Nanobody variants against DmpM

The target was DmpM, the stimulatory component of phenol 2-monooxygenase from Pseudomonas sp. The binding site covered a helix, the neighboring strands and an acidic loop.

Target sequence: SSLVYIAFQDNDNARYVVEAIIQDNPHAVVQHHPAMIRIEAEKRLEIRRETVEENLGRAWDVQEMLVDVITIGGNVDEDDDRFVLEWKN

Starting nanobody (VHH, 121 residues): EVQLVESGGGVVQPGGSLRLSCAASGFTLSPQYMYWYRQAAGIERELIASIISGTTIKYVKSVKGRFTISRDNSENTMYLQMNSLRAEDTGLYYCATLVYDPETGEWSLHWGQGTLVTVSS

The predicted pose of the binder on its target:
């Protein structure tokens, strides 16, 4: 499979990040489960600092979201501005 | 088995220094995914420092210039040097890293148990 994914604990902080992911990744599929939100996409899923900051109304470091992350599927590439999940091979 | 164990916490006066250690066992610490978080009573766990992409080091505004993250590859240990400590730095300090599980093909964030830092005036 070439799916990548990220699952969050379903809390208020995570929901701001989830909304940003939906905005920036129109191809992504969101699955709601008890206490968990799973977002998956074909090949690539990108979480952008700028979009999350707009939703939160404050400065935000990409690595803040990891407190709320349950699992990640795919290759992780992170920097100051984004957290990217990619399928390789 | 993957374990992270923090140590070096204690009671210190404002303006003092502490050096926290995070020792890994059951795996080799990745230079790409090393983080420190802290949690004060009644507050959510917050990011304070990270190593990104192996060599890029970031600090949140409240600790920048006072805290330094580092690692010692020969000891499989990450450190947090904390200088000019203030009362608001009191809390439980956690190290964390992303760990890949080859059986599931997934990454997950692994935490230590935490080490308590108390800055009392």
């Amino acid at each position: 499979s070439s799916l990548v994914y990220i699952a969050f604990q379903d809390n208020d902080n995570a929901r701001y990040v989830v909304e940003a992911i939906i905005q920036d990744n129109p191809h992504a599929v969101v699955q709601h489960h008890p206490a968990m939100i799973r977002i998956e996409a074909e090949k690539r899923l990108e979480i952008r600092r700028e979009t999350v900051e707009e939703n939160l109304g404050r400065a935000w470091d990409v690595q803040e979201m990891l407190v709320d992350v349950i699992t990640i599927g795919g290759n992780v590439d992170e920097d100051d501005d984004r957290f990217v999940l990619e399928w390789k091979n | 088995e993957v374990q992270l164990v923090e140590s070096g916490g204690g009671v210190v006066q404002p303006g003092g220094s502490l050096r926290l250690s995070c020792a890994a066992s059951g795996f080799t610490l990745s230079p790409q995914y090393m983080y420190w978080y802290r949690q004060a009573a009644g507050i959510e766990r917050e990011l304070i420092a990270s190593i990104i992409s192996g060599t890029t080091i970031k600090y949140v505004k409240s600790v920048k210039g006072r805290f330094t993250i580092s690692r010692d590859n020969s000891e499989n240990t990450m450190y947090l040097q904390m200088n000019s400590l203030r009362a608001e730095d009191t809390g439980l300090y956690y190290c964390a890293t992303l760990v890949y599980d080859p059986e599931t093909g997934e990454w997950s964030l692994h935490w230590g148990q935490g080490t308590l830092v108390t800055v009392s005036s």

Numbering ran sequentially along each chain, with no antibody scheme applied. All structures and effects on binding were computed predictions, and none was measured.

On the target, L66, V67, I72, V76 and F83 offered hydrophobic surface, while Q63 and the acidic D61 and D77 to D80 offered polar partners. In the starting binder, Y33 and Y35 of CDR1 hydrogen bonded to the target's V76 backbone and E78, respectively, and CDR2 lay against the acidic residues. CDR3 paired with the backbone of target I72, and framework residues covered the helix from Q63 to V67. Each variant was built on the best design so far, called the template.

1. The first variant combined Y to F at position 100 with L to I at position 109, both in CDR3. By prediction, it should bind the target more tightly than the starting design. Position 100 had no stable target contact with either ring, and I109 rested on target L66 as the leucine had. Framework R45 gained contact with target V67, so a small shift in seating may have helped, but the contacts did not single out either mutation. This variant became the template.

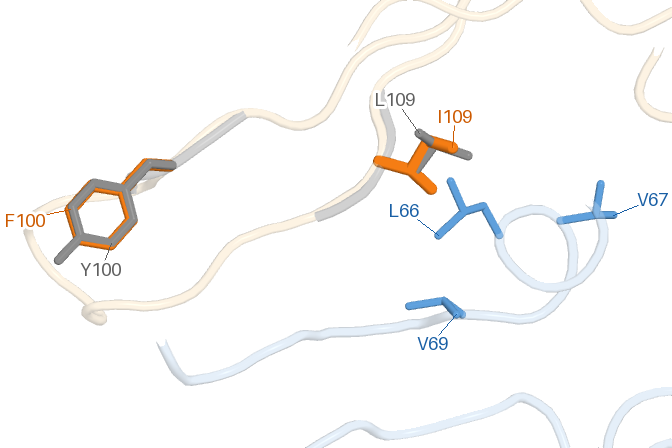
L to I at position 109 and Y to F at position 100, with old side chains in gray, new ones in orange, and target L66, V67 and V69 in blue. In every panel, a dashed line is a polar contact in that particular model; the description keeps to bonds found in a majority of the models.

2. Y to R at position 33 in CDR1 was paired with I to N at position 52 in CDR2. The variant showed poorer predicted binding. R33 formed salt bridges with target D77 and E78 but gave up the tyrosine's packing and backbone hydrogen bond at V76. N52 only grazed the surface around target Q63, E78 and D80 that isoleucine had covered. The new charge pairs apparently did not repay the lost packing, and the template was kept.

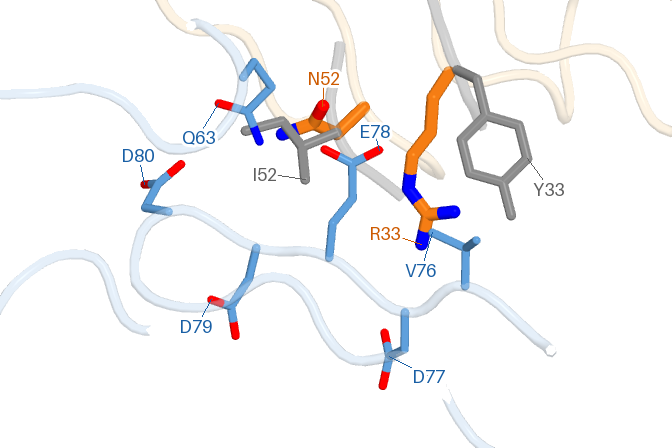
I to N at position 52 and Y to R at position 33, with target Q63 and V76 to D80.

3. The mutations were I to Y at position 52 and W to T at position 107 in CDR3. Modelled binding was slightly better than that of the template. Y52 hydrogen bonded to target Q63 while still lying against E78 and D79. T107 kept the tryptophan's contacts, including the backbone pairing with target I72, which suggested that the large ring was dispensable. Binder Y33 gained a hydrogen bond to the target's E78 backbone as binder S53 lost its own. Both mutations were carried forward, their separate contributions unknown.

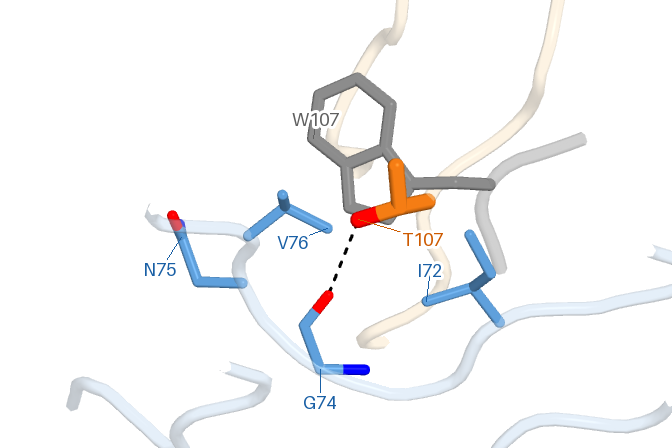
W to T at position 107, with target I72, G74, N75 and V76.

4. This variant carried V to L at position 99 and S to H at position 108. Our calculations indicated that the pair was about neutral toward complex formation. Neither CDR3 position held a lasting contact with the target before or after, which probably explained the tolerance. Nearby, binder L98 shifted from target V76 to L66. Neither mutation was retained.

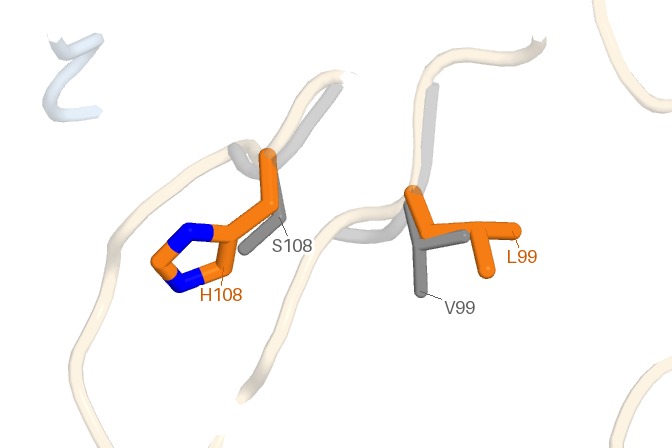
V to L at position 99 and S to H at position 108, with no target residue near enough to draw.

5. Y to R at position 33 was combined with T to I at position 107. I'd call the pair neutral for predicted binding. Here R33 formed a salt bridge with target E78 and, unlike in variant 2, also lay against V76 and hydrogen bonded to its backbone. I107 preserved the pairing with target I72, a main-chain interaction that different side chains can support. Arginine seemed acceptable when it reached V76, although opposing effects of the mutations could not be excluded. The template stayed.

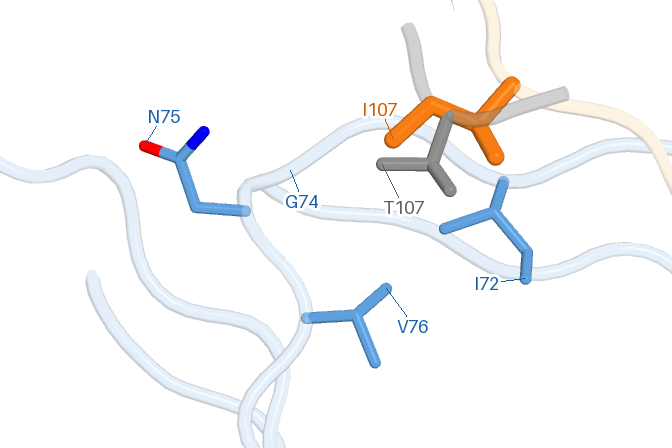
T to I at position 107, with target I72, G74, N75 and V76.

6. The only mutation was G to L at position 105 in CDR3. With it, binding was expected to increase relative to the template. The glycine's backbone hydrogen bond to target G74 disappeared, and leucine made just glancing contact with I72, G73 and W87. Meanwhile binder F100 moved from target G74 and N75 onto W87. The benefit may therefore have been indirect, with a reshaped loop bringing the aromatic side chains together. This variant became the template.

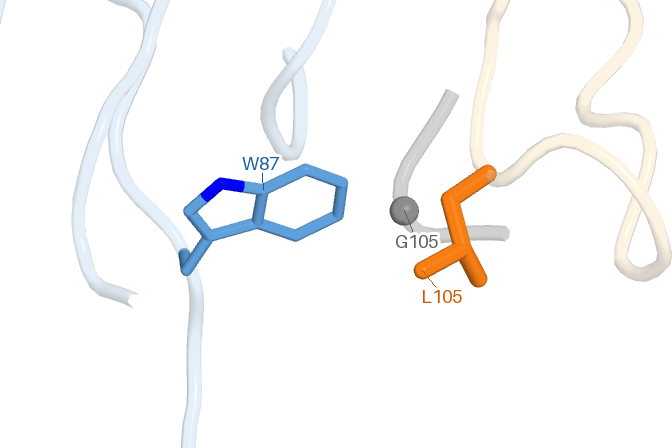
G to L at position 105, with target W87.

7. Y to T at position 33 came with E to N at position 106 in CDR3. The variant was predicted to bind far less tightly than the template. The short T33 still touched target E78 but lost V76 and the hydrogen bond to the E78 backbone. N106 kept a hydrogen bond to target Y5 but no longer lay against T71. Either loss could have contributed, and both mutations were dropped.

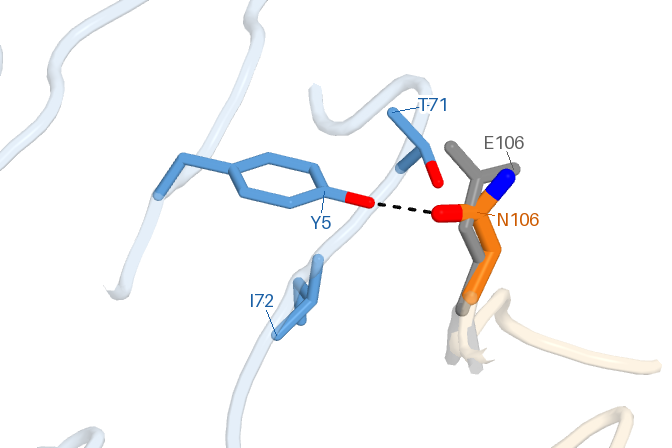
E to N at position 106, with target Y5, T71 and I72.

8. K to H at position 58 in CDR2 was paired with L to N at position 98 in CDR3. The variant showed far poorer computed binding. In the template, K58 formed a salt bridge with target D61 and leaned on D80, while L98 sat on the hydrophobic V76 and F83. The variant could not be placed reliably on the target, so its contacts were uninformative. Loss of the positive charge and a polar amide facing nonpolar surface were both plausible causes. The template was unchanged.

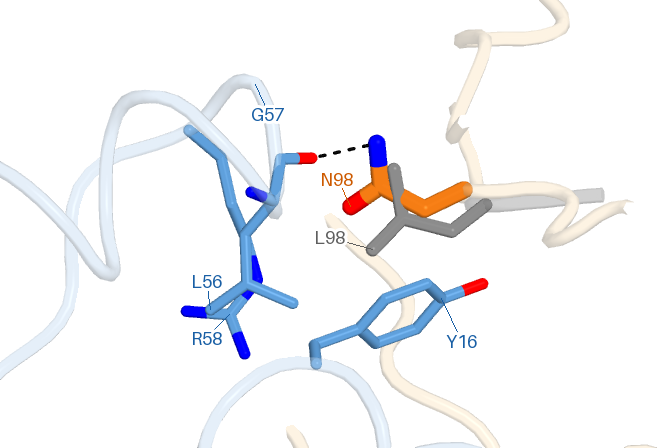
L to N at position 98, with the old binder laid onto the new pose and target Y16, L56, G57 and R58 drawn.

9. The mutations were Y to V at position 33 and Y to L at position 52. Predicted binding was far worse than that of the template. The tyrosines had covered target V76, E78 and D79 and hydrogen bonded to Q63 and the E78 backbone. Smaller aliphatic side chains lack both that reach and a hydroxyl, but no dependable model of the complex emerged to test this explanation. The variant was set aside.

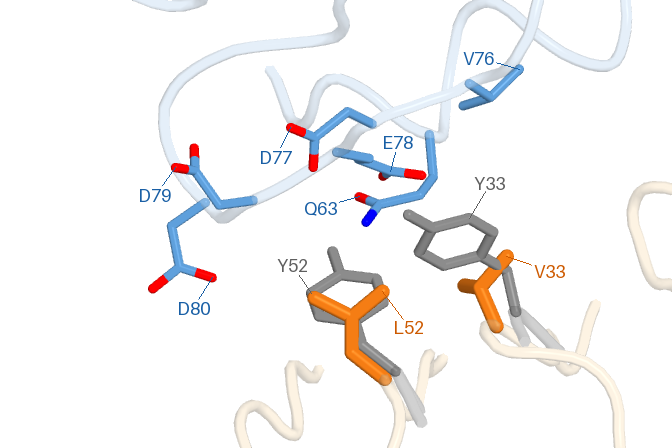
Y to L at position 52 and Y to V at position 33, with target Q63 and V76 to D80.

10. This variant carried K to Y at position 58 and I to W at position 109. Our calculations indicated that the pair strongly disfavored complex formation. Tyrosine could not replace the salt bridge to target D61, and tryptophan may have been too bulky where isoleucine met L66. Both ideas remained inferences because the binder's placement was uncertain. Neither mutation was kept.

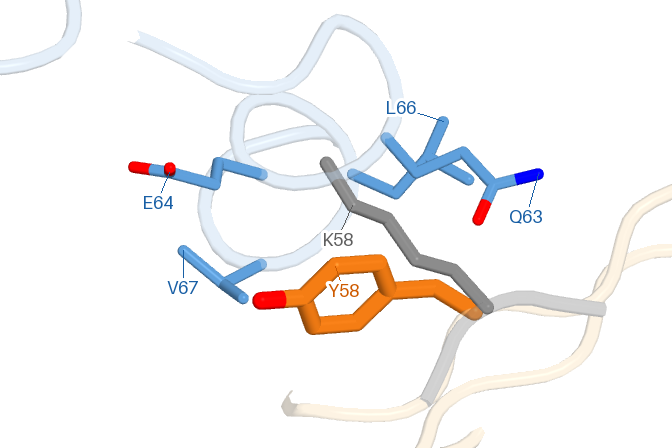
K to Y at position 58, with the old binder superposed on the new pose and target Q63, E64, L66 and V67 drawn.

11. Y to R at position 52 was tested alone. I'd call it neutral for modelled binding. Arginine traded the tyrosine's packing and its hydrogen bond to target Q63 for a salt bridge with D77 and a hydrogen bond to the E78 backbone. This acidic stretch seemed to accept a long cation about as well as a polar aromatic ring. The template retained Y52.

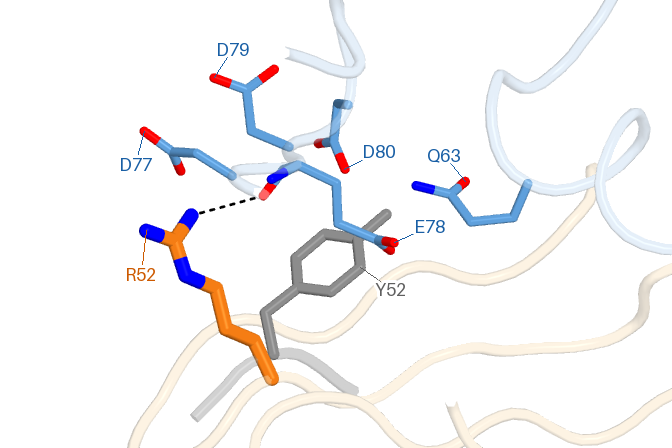
Y to R at position 52, with target Q63 and D77 to D80.

12. K to Y at position 58 was combined with T to V at position 107. Binding was expected to fall sharply relative to the template. No trustworthy arrangement of the complex was obtained. Valine resembles threonine in size, and position 107 had accommodated tryptophan and isoleucine, so losing the lysine's salt bridge to target D61 seemed the likelier cause, though no variant isolated it. The template stayed.

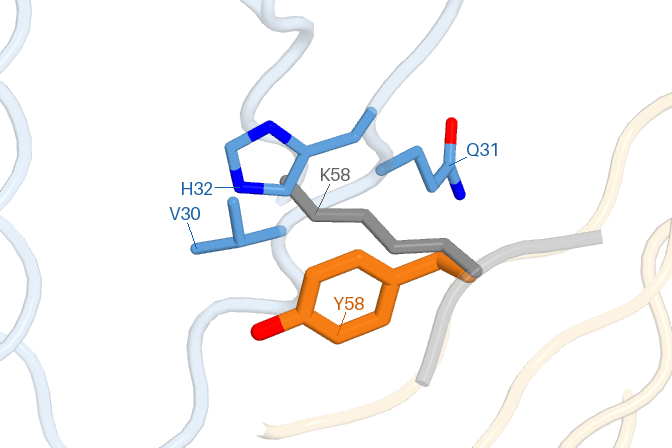
K to Y at position 58, with the old binder overlaid on the new pose and target V30, Q31 and H32 drawn.

13. The single mutation was Y to K at position 33. By prediction, this variant should bind less tightly than the template. Lysine kept the packing and backbone hydrogen bond at target E78 but lost V76, and binder K58 switched its salt bridge from target D61 to D80. As in variant 2, a positive charge seemed a poor substitute when the V76 contact was missing. The mutation was dropped.

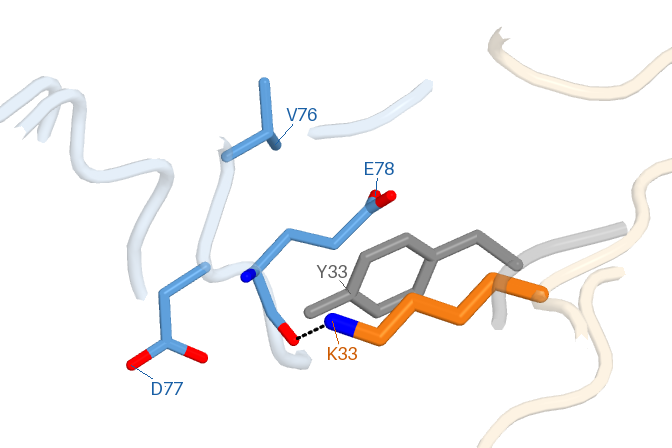
Y to K at position 33, with target V76, D77 and E78.

14. Y to K at position 35 in CDR1 came with L to Y at position 98. The variant showed much poorer predicted binding. K35 replaced the tyrosine's hydrogen bond to target E78 with a salt bridge, and Y98 spread across L66, I72, V76 and F83 while hydrogen bonding to E78. Binder Y52, however, lost its hold on target Q63. The richer contacts did not explain the outcome, though burying charged and polar groups beside hydrophobic surface may have been costly. The template was kept.

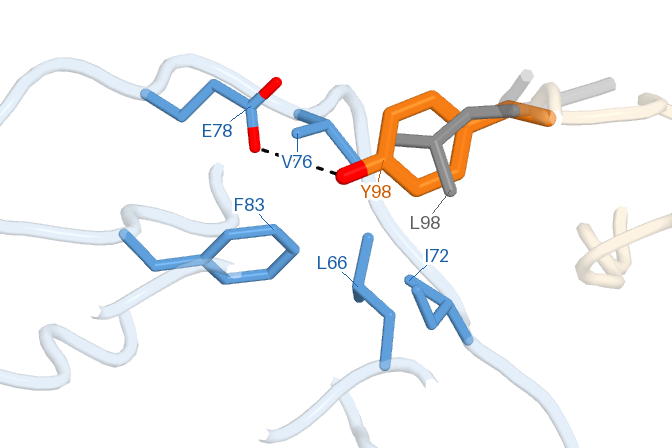
L to Y at position 98, with target L66, I72, V76, E78 and F83.

15. Y to V at position 33 was tested by itself. Computed binding was far worse than that of the template. Valine scarcely reached target E78 and lost both the backbone hydrogen bond there and the contact with V76. This isolated a large cost for a short side chain at position 33, which could also account for much of the decline in variants 7 and 9. Y33 was retained.

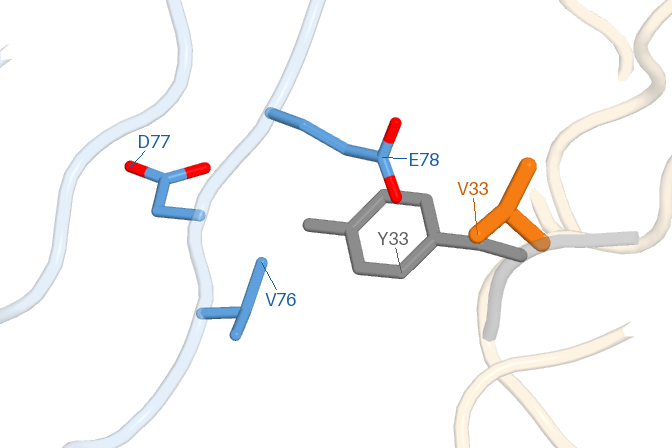
Y to V at position 33, with target V76, D77 and E78.

16. The mutation was E to I at position 106. Our calculations indicated that it strongly disfavored complex formation. Isoleucine still rested on target T71 but could not hydrogen bond to Y5, suggesting that the glutamate's polar group mattered. N106 had kept that bond in variant 7, but the accompanying mutation left its adequacy unresolved. The template was unchanged.

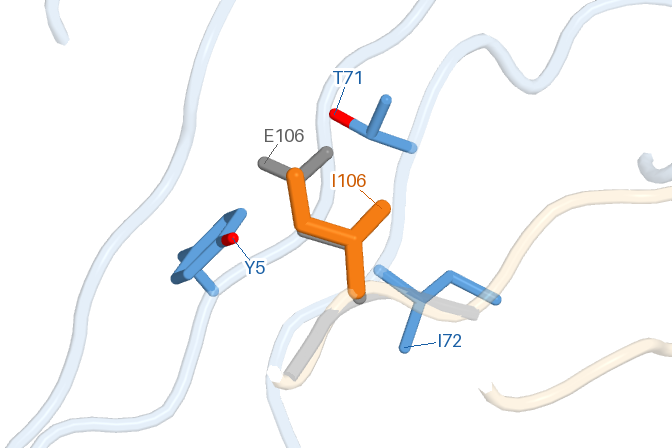
E to I at position 106, with target Y5, T71 and I72.

The best design overall was variant 6, predicted to bind far better than the start and with a confidently modelled interface. It carried I to Y at position 52, Y to F at 100, G to L at 105, W to T at 107 and L to I at 109.

Final sequence: EVQLVESGGGVVQPGGSLRLSCAASGFTLSPQYMYWYRQAAGIERELIASIYSGTTIKYVKSVKGRFTISRDNSENTMYLQMNSLRAEDTGLYYCATLVFDPETLETSIHWGQGTLVTVSS

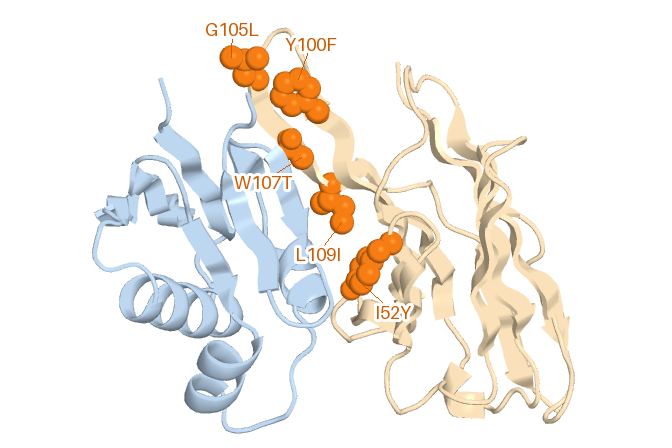
The whole final complex, with the target in pale blue, the binder in pale orange and side chains differing from the start as orange spheres.

For this target, the predictions favored a binder side chain at position 33 that reached both target V76 and E78, with tyrosine the most dependable. They favored glutamate at 106, hydrogen bonded to target Y5, and leucine over glycine at 105, with binder F100 against target W87. Position 52 accepted tyrosine or arginine beside the acidic stretch, and 107 allowed several side chains while its backbone paired with target I72. Binder Y37, R45, L47, I109 and W111 covered the target helix, though the framework positions were never varied.

Paired mutations gave less direct support for keeping binder K58 against target D61, L98 on V76 and F83, and Y35 between L66 and E78. The predictions argued against short side chains at 33, isoleucine at 106, removing the charge at 58, and combinations that put polar groups at 98. Extra salt bridges to this acidic surface did not in themselves improve predicted binding.